Researcher: The target is an HMA domain-containing protein from Marchantiales, possibly just one domain of it, and the binder is a nanobody, numbered sequentially rather than by an antibody scheme.

Target: MSNSGYNEFFNYMPQLVQEDGSSDEDEGLITVVLKMPLLTDESEERVQQKLKAVEGVSSVHIDVTRHKVTVKGTAEPATVLAKARKVMPQTELW

Starting design: QVQLQESGGGLVQAGGSLRLSCVASGRTEGIDPMVWFRQAPGKERKFVAAIFDEDTILAESVKGRFTISRDNAKNTVHLQMNSLKPEDTAVYYCHSIDYPLDELYWGKGTQVTVSS

A model of the two together, with the target as the first chain:
Amino acid sequence: MSNSGYNEFFNYMPQLVQEDGSSDEDEGLITVVLKMPLLTDESEERVQQKLKAVEGVSSVHIDVTRHKVTVKGTAEPATVLAKARKVMPQTELW
Amino acid sequence: QVQLQESGGGLVQAGGSLRLSCVASGRTEGIDPMVWFRQAPGKERKFVAAIFDEDTILAESVKGRFTISRDNAKNTVHLQMNSLKPEDTAVYYCHSIDYPLDELYWGKGTQVTVSS
Repeated sequence: MSNSGYNEFFNYMPQLVQEDGSSDEDEGLITVVLKMPLLTDESEERVQQKLKAVEGVSSVHIDVTRHKVTVKGTAEPATVLAKARKVMPQTELW
Repeated sequence: QVQLQESGGGLVQAGGSLRLSCVASGRTEGIDPMVWFRQAPGKERKFVAAIFDEDTILAESVKGRFTISRDNAKNTVHLQMNSLKPEDTAVYYCHSIDYPLDELYWGKGTQVTVSS
């Protein structure tokens, strides 16, 4: 795994107390979880690169064995899904 | 739970054929992708072939030589391996995912040995 130690910062921001304490529209961090049933170790890197290129995507985590792809950022779920379907038409939201 | 059991491995001369089978038993209605992996001694496990619904995909190294198919009446997936080469020697594992339960299943593997 890379030496970036930031995953706990992204994953554990409190959600219980900041529902209306913020008026910023850019705080819309979105997690999109995809089922990519024909994902293989041969396709993993290409899928990673294609999804990281989408405007607003901060990170892509791929679990090849589970066929599970987790995309985080500000990109809309429909945009992420459409891009993933260009790579693998069988892709669905989890 | 789901149990996966491979069969059909053995010793075969180069250029020969084998047909592997993987039988899924137990609570199988939630599993759909059925995947073959192989692992040669001292190497990491590598993708061979998968079937999901009617769609199939094969690793580049086996295209034109291997075919994957499914018999849903018996929850059985087959890997037909033709034109076998010594580099196909490996333990072959059947694998599946129950997407709703987010559970992974692996068989115990069947040995394929291709002699020159």

How does this design sit on the target?

Modeller: All the structures and binding outcomes here are computed, not measured. The binder's CDR3 gathers around target T65, R66 and H67, with H95 hydrogen-bonding to the target backbone and D102 forming salt bridges to target R66 and K68. Binder P33, in CDR1, rests on target H67. CDR2 and framework F47 meet the target loop from P37 to D41, and CDR2 also reaches target Q90. Each new design is made from the best so far, the baseline, and compared with it.

Researcher: Does D55->S + L104->Y impair binding to the target?

Modeller: Yes, predicted binding is severely impaired. In the baseline, CDR2's D55 hydrogen-bonds to target Q90, and CDR3's L104 lies against target T65 and R66. Serine may be too short or tyrosine too bulky, but this design has no reliable pose to show which matters.

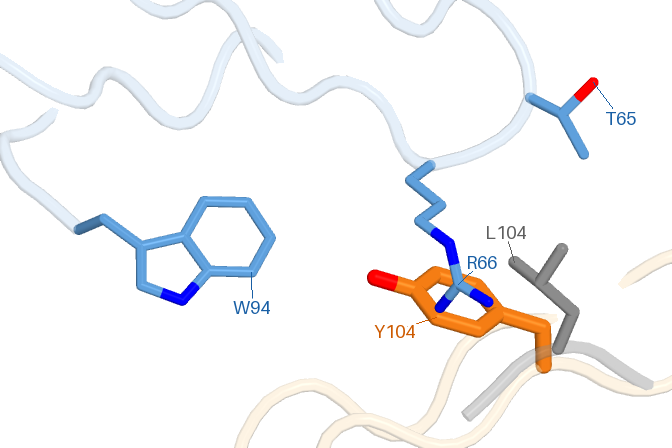
L104->Y overlaid on the baseline pose near target T65, R66 and W94, with the old side chain gray, the new one orange and target residues blue. Here and below, any dashes link polar atoms that lie close in one sampled model; the discussion ignores those that don't recur across predictions.

Researcher: Does E103->S + L104->D weaken the interaction?

Modeller: Yes, the modelled interaction weakens greatly, and the binder's placement becomes uncertain. CDR3's E103 only grazes target R66 in the baseline. Aspartate at 104 might seem to suit that arginine, but it gives up leucine's nonpolar surface, which may be the greater cost.

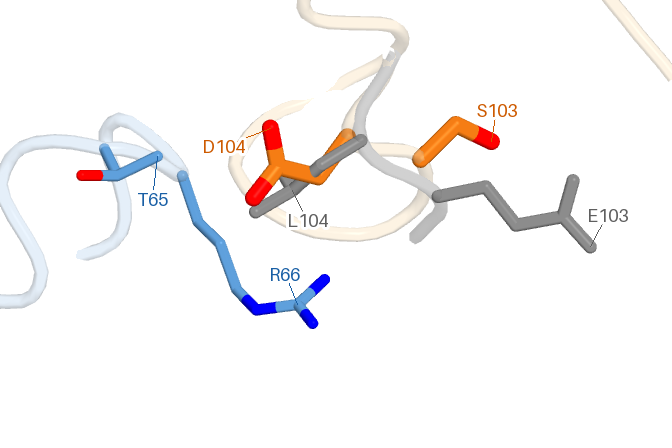
E103->S + L104->D overlaid on the baseline pose near target T65 and R66.

Researcher: Assess whether I97->F + L104->R damages binding.

Modeller: It does; predicted binding suffers badly, with no dependable pose. CDR3's I97 normally sits against target R66 and H67. Phenylalanine needs more room there, while arginine at 104 would bring a positive charge close to target R66.

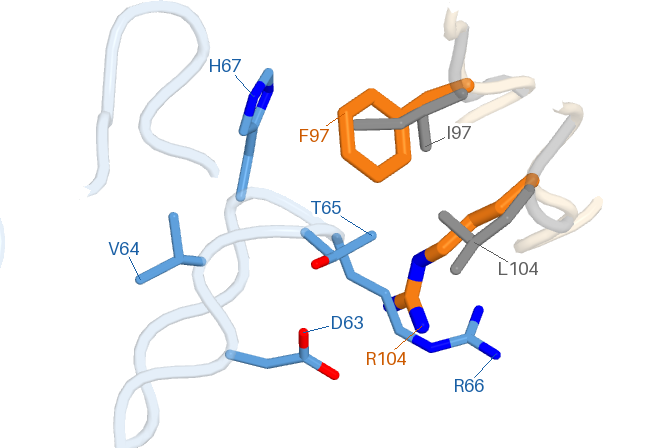
I97->F + L104->R overlaid on the baseline pose near target T65, R66 and H67.

Researcher: Does I97->F alone leave binding intact?

Modeller: No, it is predicted to impair binding, though less than the pair does, which suggests R104 adds harm of its own. The pose is again uncertain. With these binder neighbours, a rigid ring may fit against target R66 and H67 less easily than isoleucine.

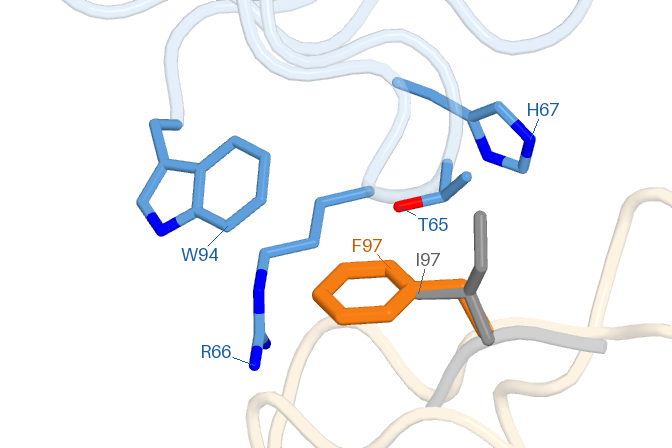
I97->F near target R66, H67 and W94.

Researcher: After A59->R + Y99->L, does the binder attach better than before?

Modeller: No, it is expected to attach less well, and no clear pose emerges. CDR2's A59 just brushes target E42, whereas CDR3's Y99 touches target K35, P37, H67 and W94 and hydrogen-bonds to H67. Leucine cannot make that bond, but the new arginine could also be responsible.

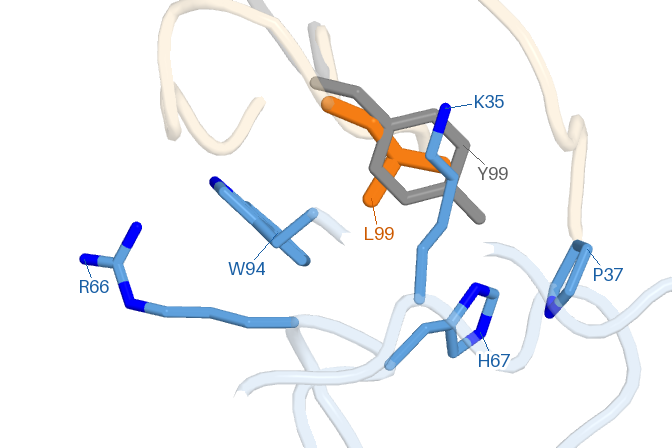
Y99->L overlaid on the baseline pose near target K35, P37, H67 and W94.

Researcher: True or false: P33->G would boost affinity.

Modeller: False; predicted affinity drops sharply. Binder P33 leans on target H67, and with glycine the binder finds no convincing position. Removing the side chain probably costs that packing and may also loosen CDR1.

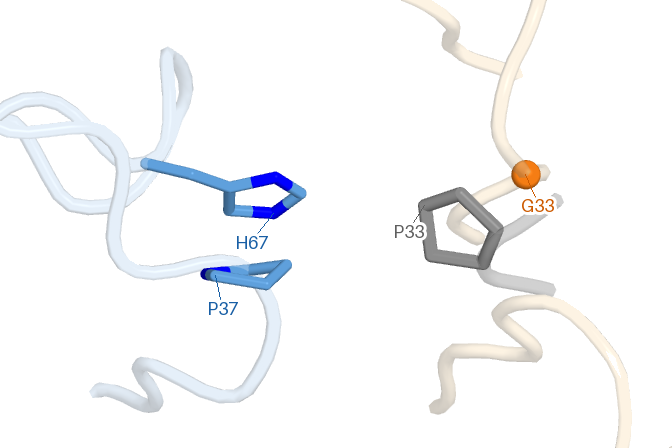
P33->G near target P37 and H67.

Researcher: Does I97->L + D102->Q impair binding?

Modeller: Yes, computed binding is heavily impaired, and the pose is unresolved. Binder D102 pairs with target R66 and K68 and touches target W94. Neutral glutamine cannot form those salt bridges, and leucine changes the shape offered to target R66 and H67. Either could contribute.

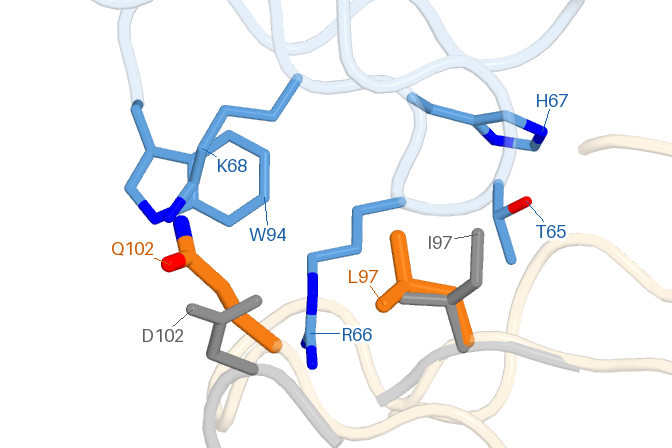
I97->L + D102->Q overlaid on the baseline pose near target R66, H67, K68 and W94.

Researcher: Does F52->Y + L104->V weaken the interaction?

Modeller: No, the predicted interaction tightens, and this design becomes the baseline. In CDR2, Y52 keeps phenylalanine's contacts with target P37, L38 and Q90. The smaller V104 stays on target R66 but leaves T65, against which binder H95 now packs. Valine may let CDR3 settle more comfortably, though neither edit can be credited alone.

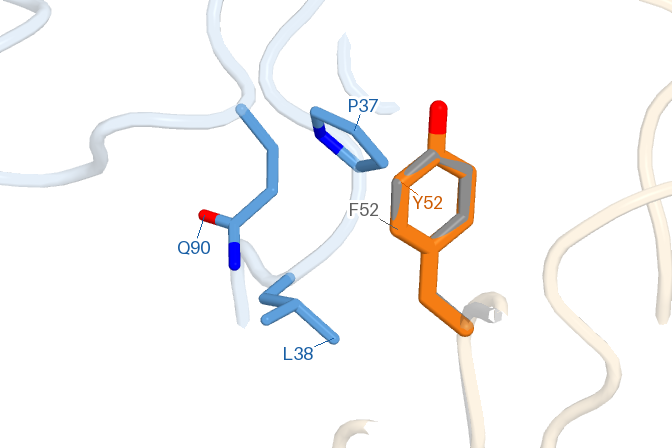
F52->Y near target P37, L38 and Q90, with the old binder overlaid on the new pose.

Researcher: Assess whether I97->Y damages binding.

Modeller: It does; modelled binding suffers. Binder Y97 keeps target R66 and trades H67 for W94, but its neighbours pay. Binder Y99 loses target P37, and binder D102 loses both target W94 and the salt bridge to K68. The new ring may be crowding this part of CDR3.

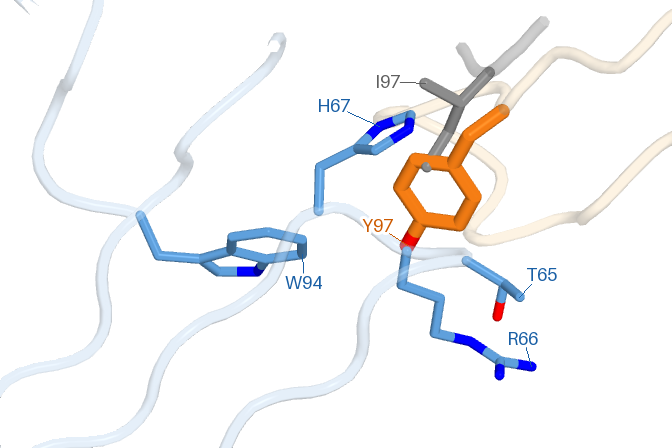
I97->Y near target R66, H67 and W94.

Researcher: Does E29->D + I97->Y leave binding intact?

Modeller: No, predicted binding is impaired. Position 29, in CDR1, has no lasting contact with the target as either acid. Y97 brings the same contacts and losses as it does alone, so it is the likely cause.

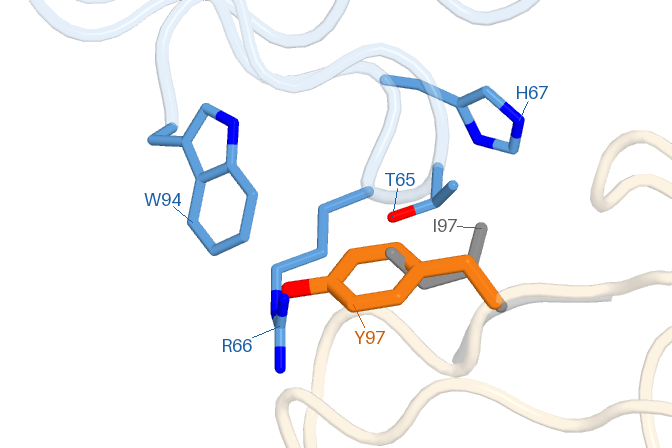
I97->Y, in the design that also carries E29->D, near target R66, H67 and W94.

Researcher: Does the binder attach better after P33->L + Y52->F?

Modeller: No, it is predicted to attach less well. Both positions keep their target partners, H67 for L33 and P37, L38 and Q90 for F52. However, binder Y99 loses target P37 and its hydrogen bond to H67. Leucine may nudge Y99 aside, although removing the hydroxyl at 52 could matter too.

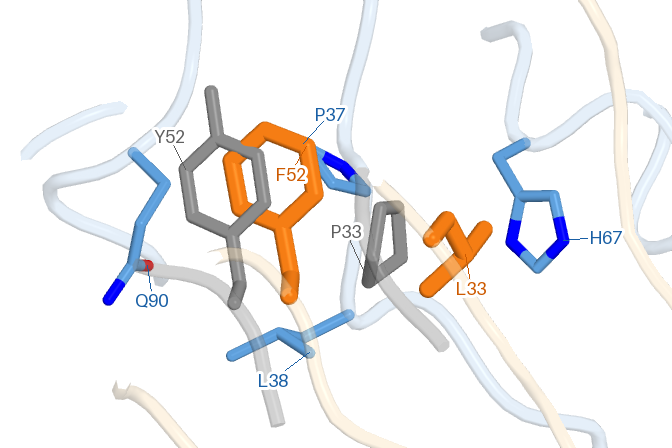
P33->L + Y52->F near target P37, L38, H67 and Q90.

Researcher: True or false: I97->Y + Y99->Q would boost affinity.

Modeller: True, predicted affinity rises greatly, making this the new baseline. Y97 now spans target R66, H67 and W94, while Q99 keeps only W94 of the old tyrosine's partners. Binder D102 gives up target K68 and W94, but CDR1's D32 gains a salt bridge to target K35. Since Y97 alone is unfavorable, the slimmer Q99 plausibly makes room for its ring and opens access to K35. There is no design with Q99 alone to separate their shares.

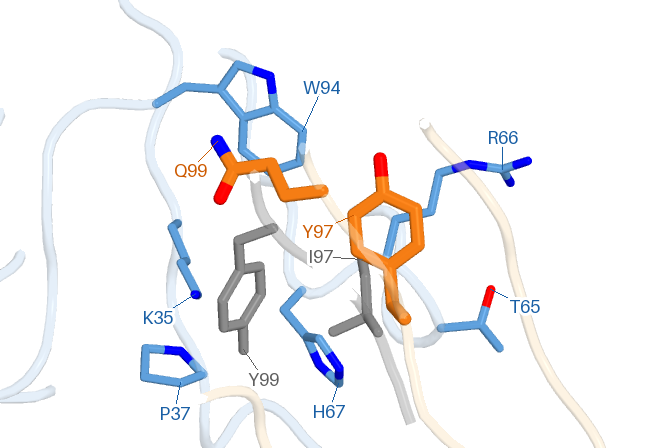
I97->Y + Y99->Q near target K35, P37, R66, H67 and W94.

Researcher: Does I57->L + D102->N impair binding?

Modeller: Yes, predicted binding falls a long way. CDR2's I57 by now touches target L38 and T40, and leucine keeps only L38. Binder N102 replaces the salt bridge to target R66 with a hydrogen bond, and framework E60 loses a backbone hydrogen bond to target E42. Both ends of the interface give something up, so the cost may be shared.

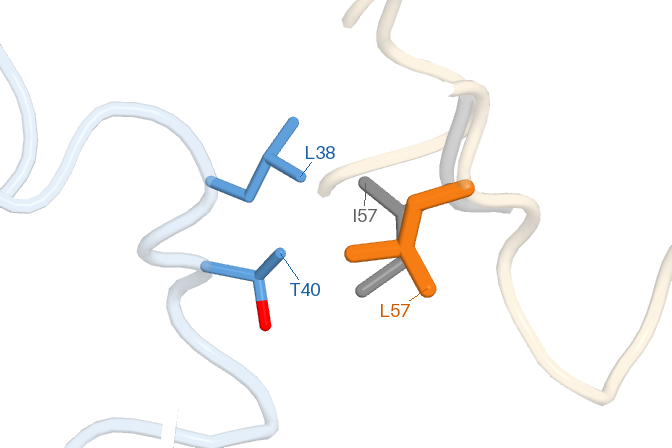
I57->L near target L38 and T40.

Researcher: Does Y97->N weaken the interaction?

Modeller: Yes, it weakens the computed interaction drastically and leaves no trustworthy pose. Asparagine is small and polar, and probably cannot cover target R66, H67 and W94 as the ring does. With Q99 nearby, the binder seems to depend on that ring.

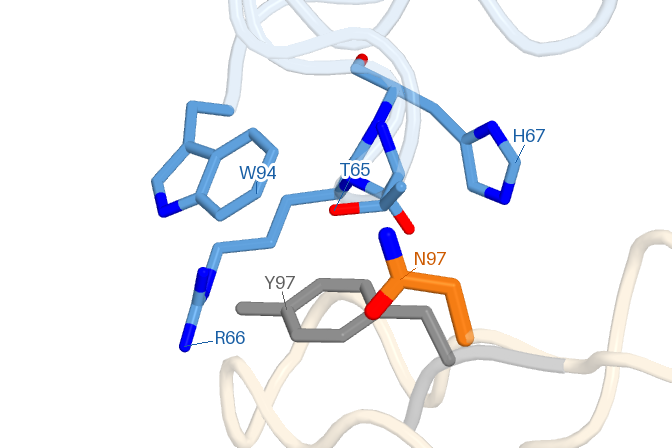
Y97->N overlaid on the baseline pose near target R66, H67 and W94.

Researcher: Assess whether D32->S + H95->F damages binding.

Modeller: It does; expected binding suffers greatly, and the model cannot place the binder firmly. Serine lacks the charge that pairs D32 with target K35. Phenylalanine lacks the ring nitrogens that let H95 hydrogen-bond to the backbone of target T65. Either loss might account for the result.

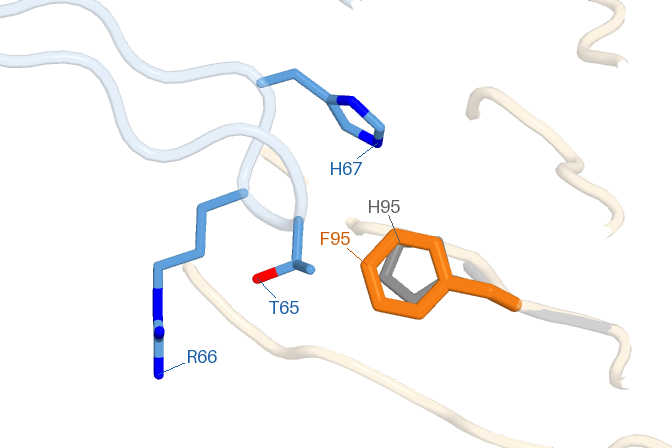
H95->F overlaid on the baseline pose near target T65, R66 and H67.

Researcher: Does Y52->F + V104->R leave binding intact?

Modeller: No, it is predicted to impair binding severely, without a settled pose. F52 can cover target P37, L38 and Q90, as it does in the starting design. That makes R104 the stronger suspect, since it replaces a small nonpolar contact on target R66 with a like charge, but the edits are not separated.

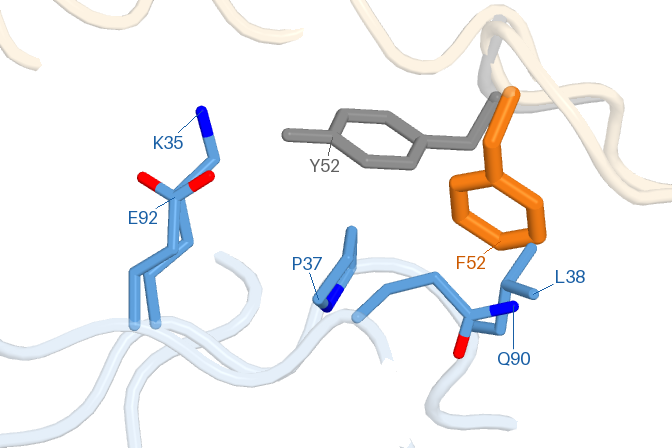
Y52->F overlaid on the baseline pose near target P37, L38, Q90 and E92.

Researcher: After H95->R, does the binder attach better?

Modeller: No, it is predicted to attach far less well, and its position is unclear. Histidine both packs against target T65 and bonds to its backbone. Arginine can donate hydrogen bonds too, but is probably too long here, and its charge may be unwelcome near target R66.

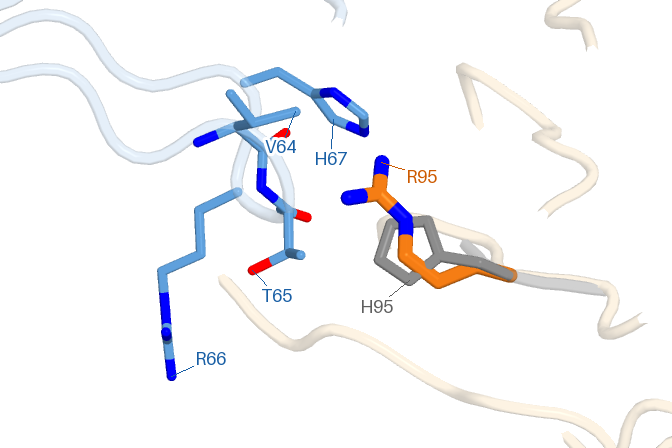
H95->R overlaid on the baseline pose near target T65, R66 and H67.

Researcher: True or false: Y97->V + Q99->W would boost affinity.

Modeller: False; modelled affinity goes down. W99 reaches target K35, P37, H67 and W94 and hydrogen-bonds to the backbone of R66, and binder D102 regains target K68. But V97 touches only target R66, and binder D32 loses its salt bridge to K35. The ring seems to serve better at 97 than at 99, however many neighbours tryptophan finds.

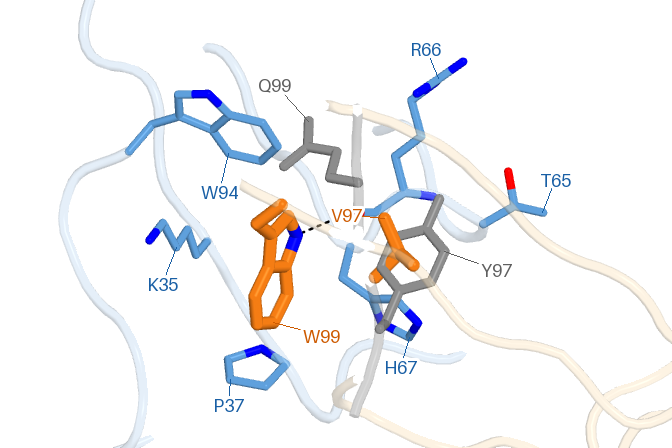
Y97->V + Q99->W near target K35, P37, R66, H67 and W94.

Researcher: Does P33->V impair binding?

Modeller: No, it improves predicted binding, and the edit is kept. Valine touches target P37 and H67, just as proline does in the baseline. Elsewhere, binder Y52 gains a hydrogen bond to target E92, and binder D55 packs against target Q90. Valine may preserve the compact fit while letting CDR2 shift a little, though the local contacts do not show how.

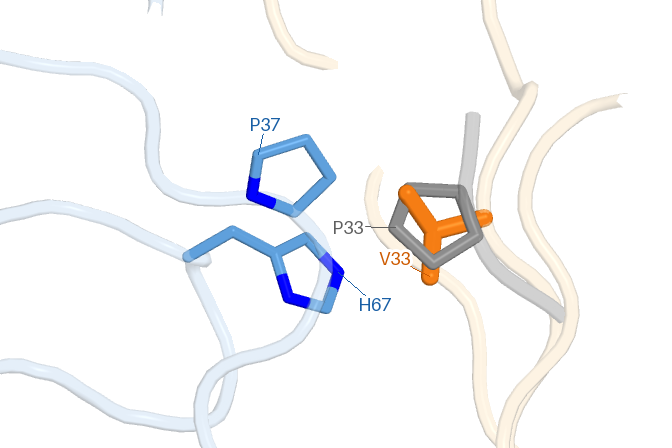
P33->V near target P37 and H67.

Researcher: Which design comes out best overall?

Modeller: That last one, which carries P33->V + F52->Y + I97->Y + Y99->Q + L104->V. It is predicted to bind far better than the starting design, and its interface is modelled with confidence.

Final design: QVQLQESGGGLVQAGGSLRLSCVASGRTEGIDVMVWFRQAPGKERKFVAAIYDEDTILAESVKGRFTISRDNAKNTVHLQMNSLKPEDTAVYYCHSYDQPLDEVYWGKGTQVTVSS

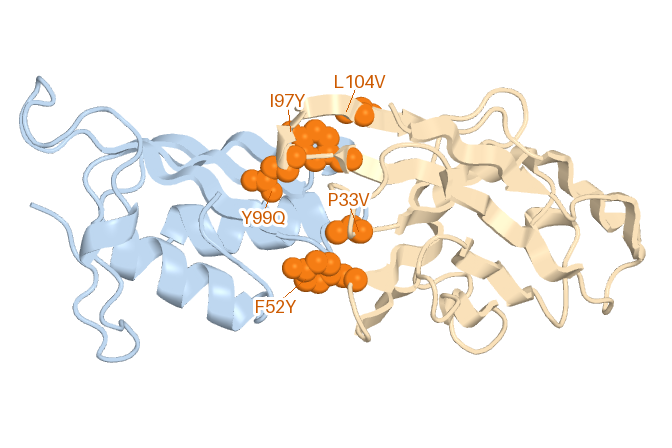
The whole final complex, with the target pale blue, the binder pale orange and side chains that differ from the start as orange spheres.

Researcher: What does this target want from a binder?

Modeller: The predictions favor a tyrosine at binder position 97, spread across target R66, H67 and W94, provided it comes with the slimmer glutamine at 99. They favor acids on either side, D32 for target K35 and D102 for target R66, and histidine at 95 to bond with the backbone of target T65. Compact nonpolar side chains suit position 33, against target P37 and H67, and position 104, against target R66.

The rest of the modelled interface rests on binder Y52 at target P37, Q90 and E92, binder D55 at target Q90, and binder I57 at target L38 and T40. Framework F47 and E60 hold the target loop from T40 to E42.

The predictions disfavor glycine at 33, arginine at 95, asparagine at 97, and rings at both 97 and 99 together. Designs that neutralize D32 or D102, or put a bulky or charged residue at 104, also fare poorly, though those edits always come paired with another, so that advice is less certain.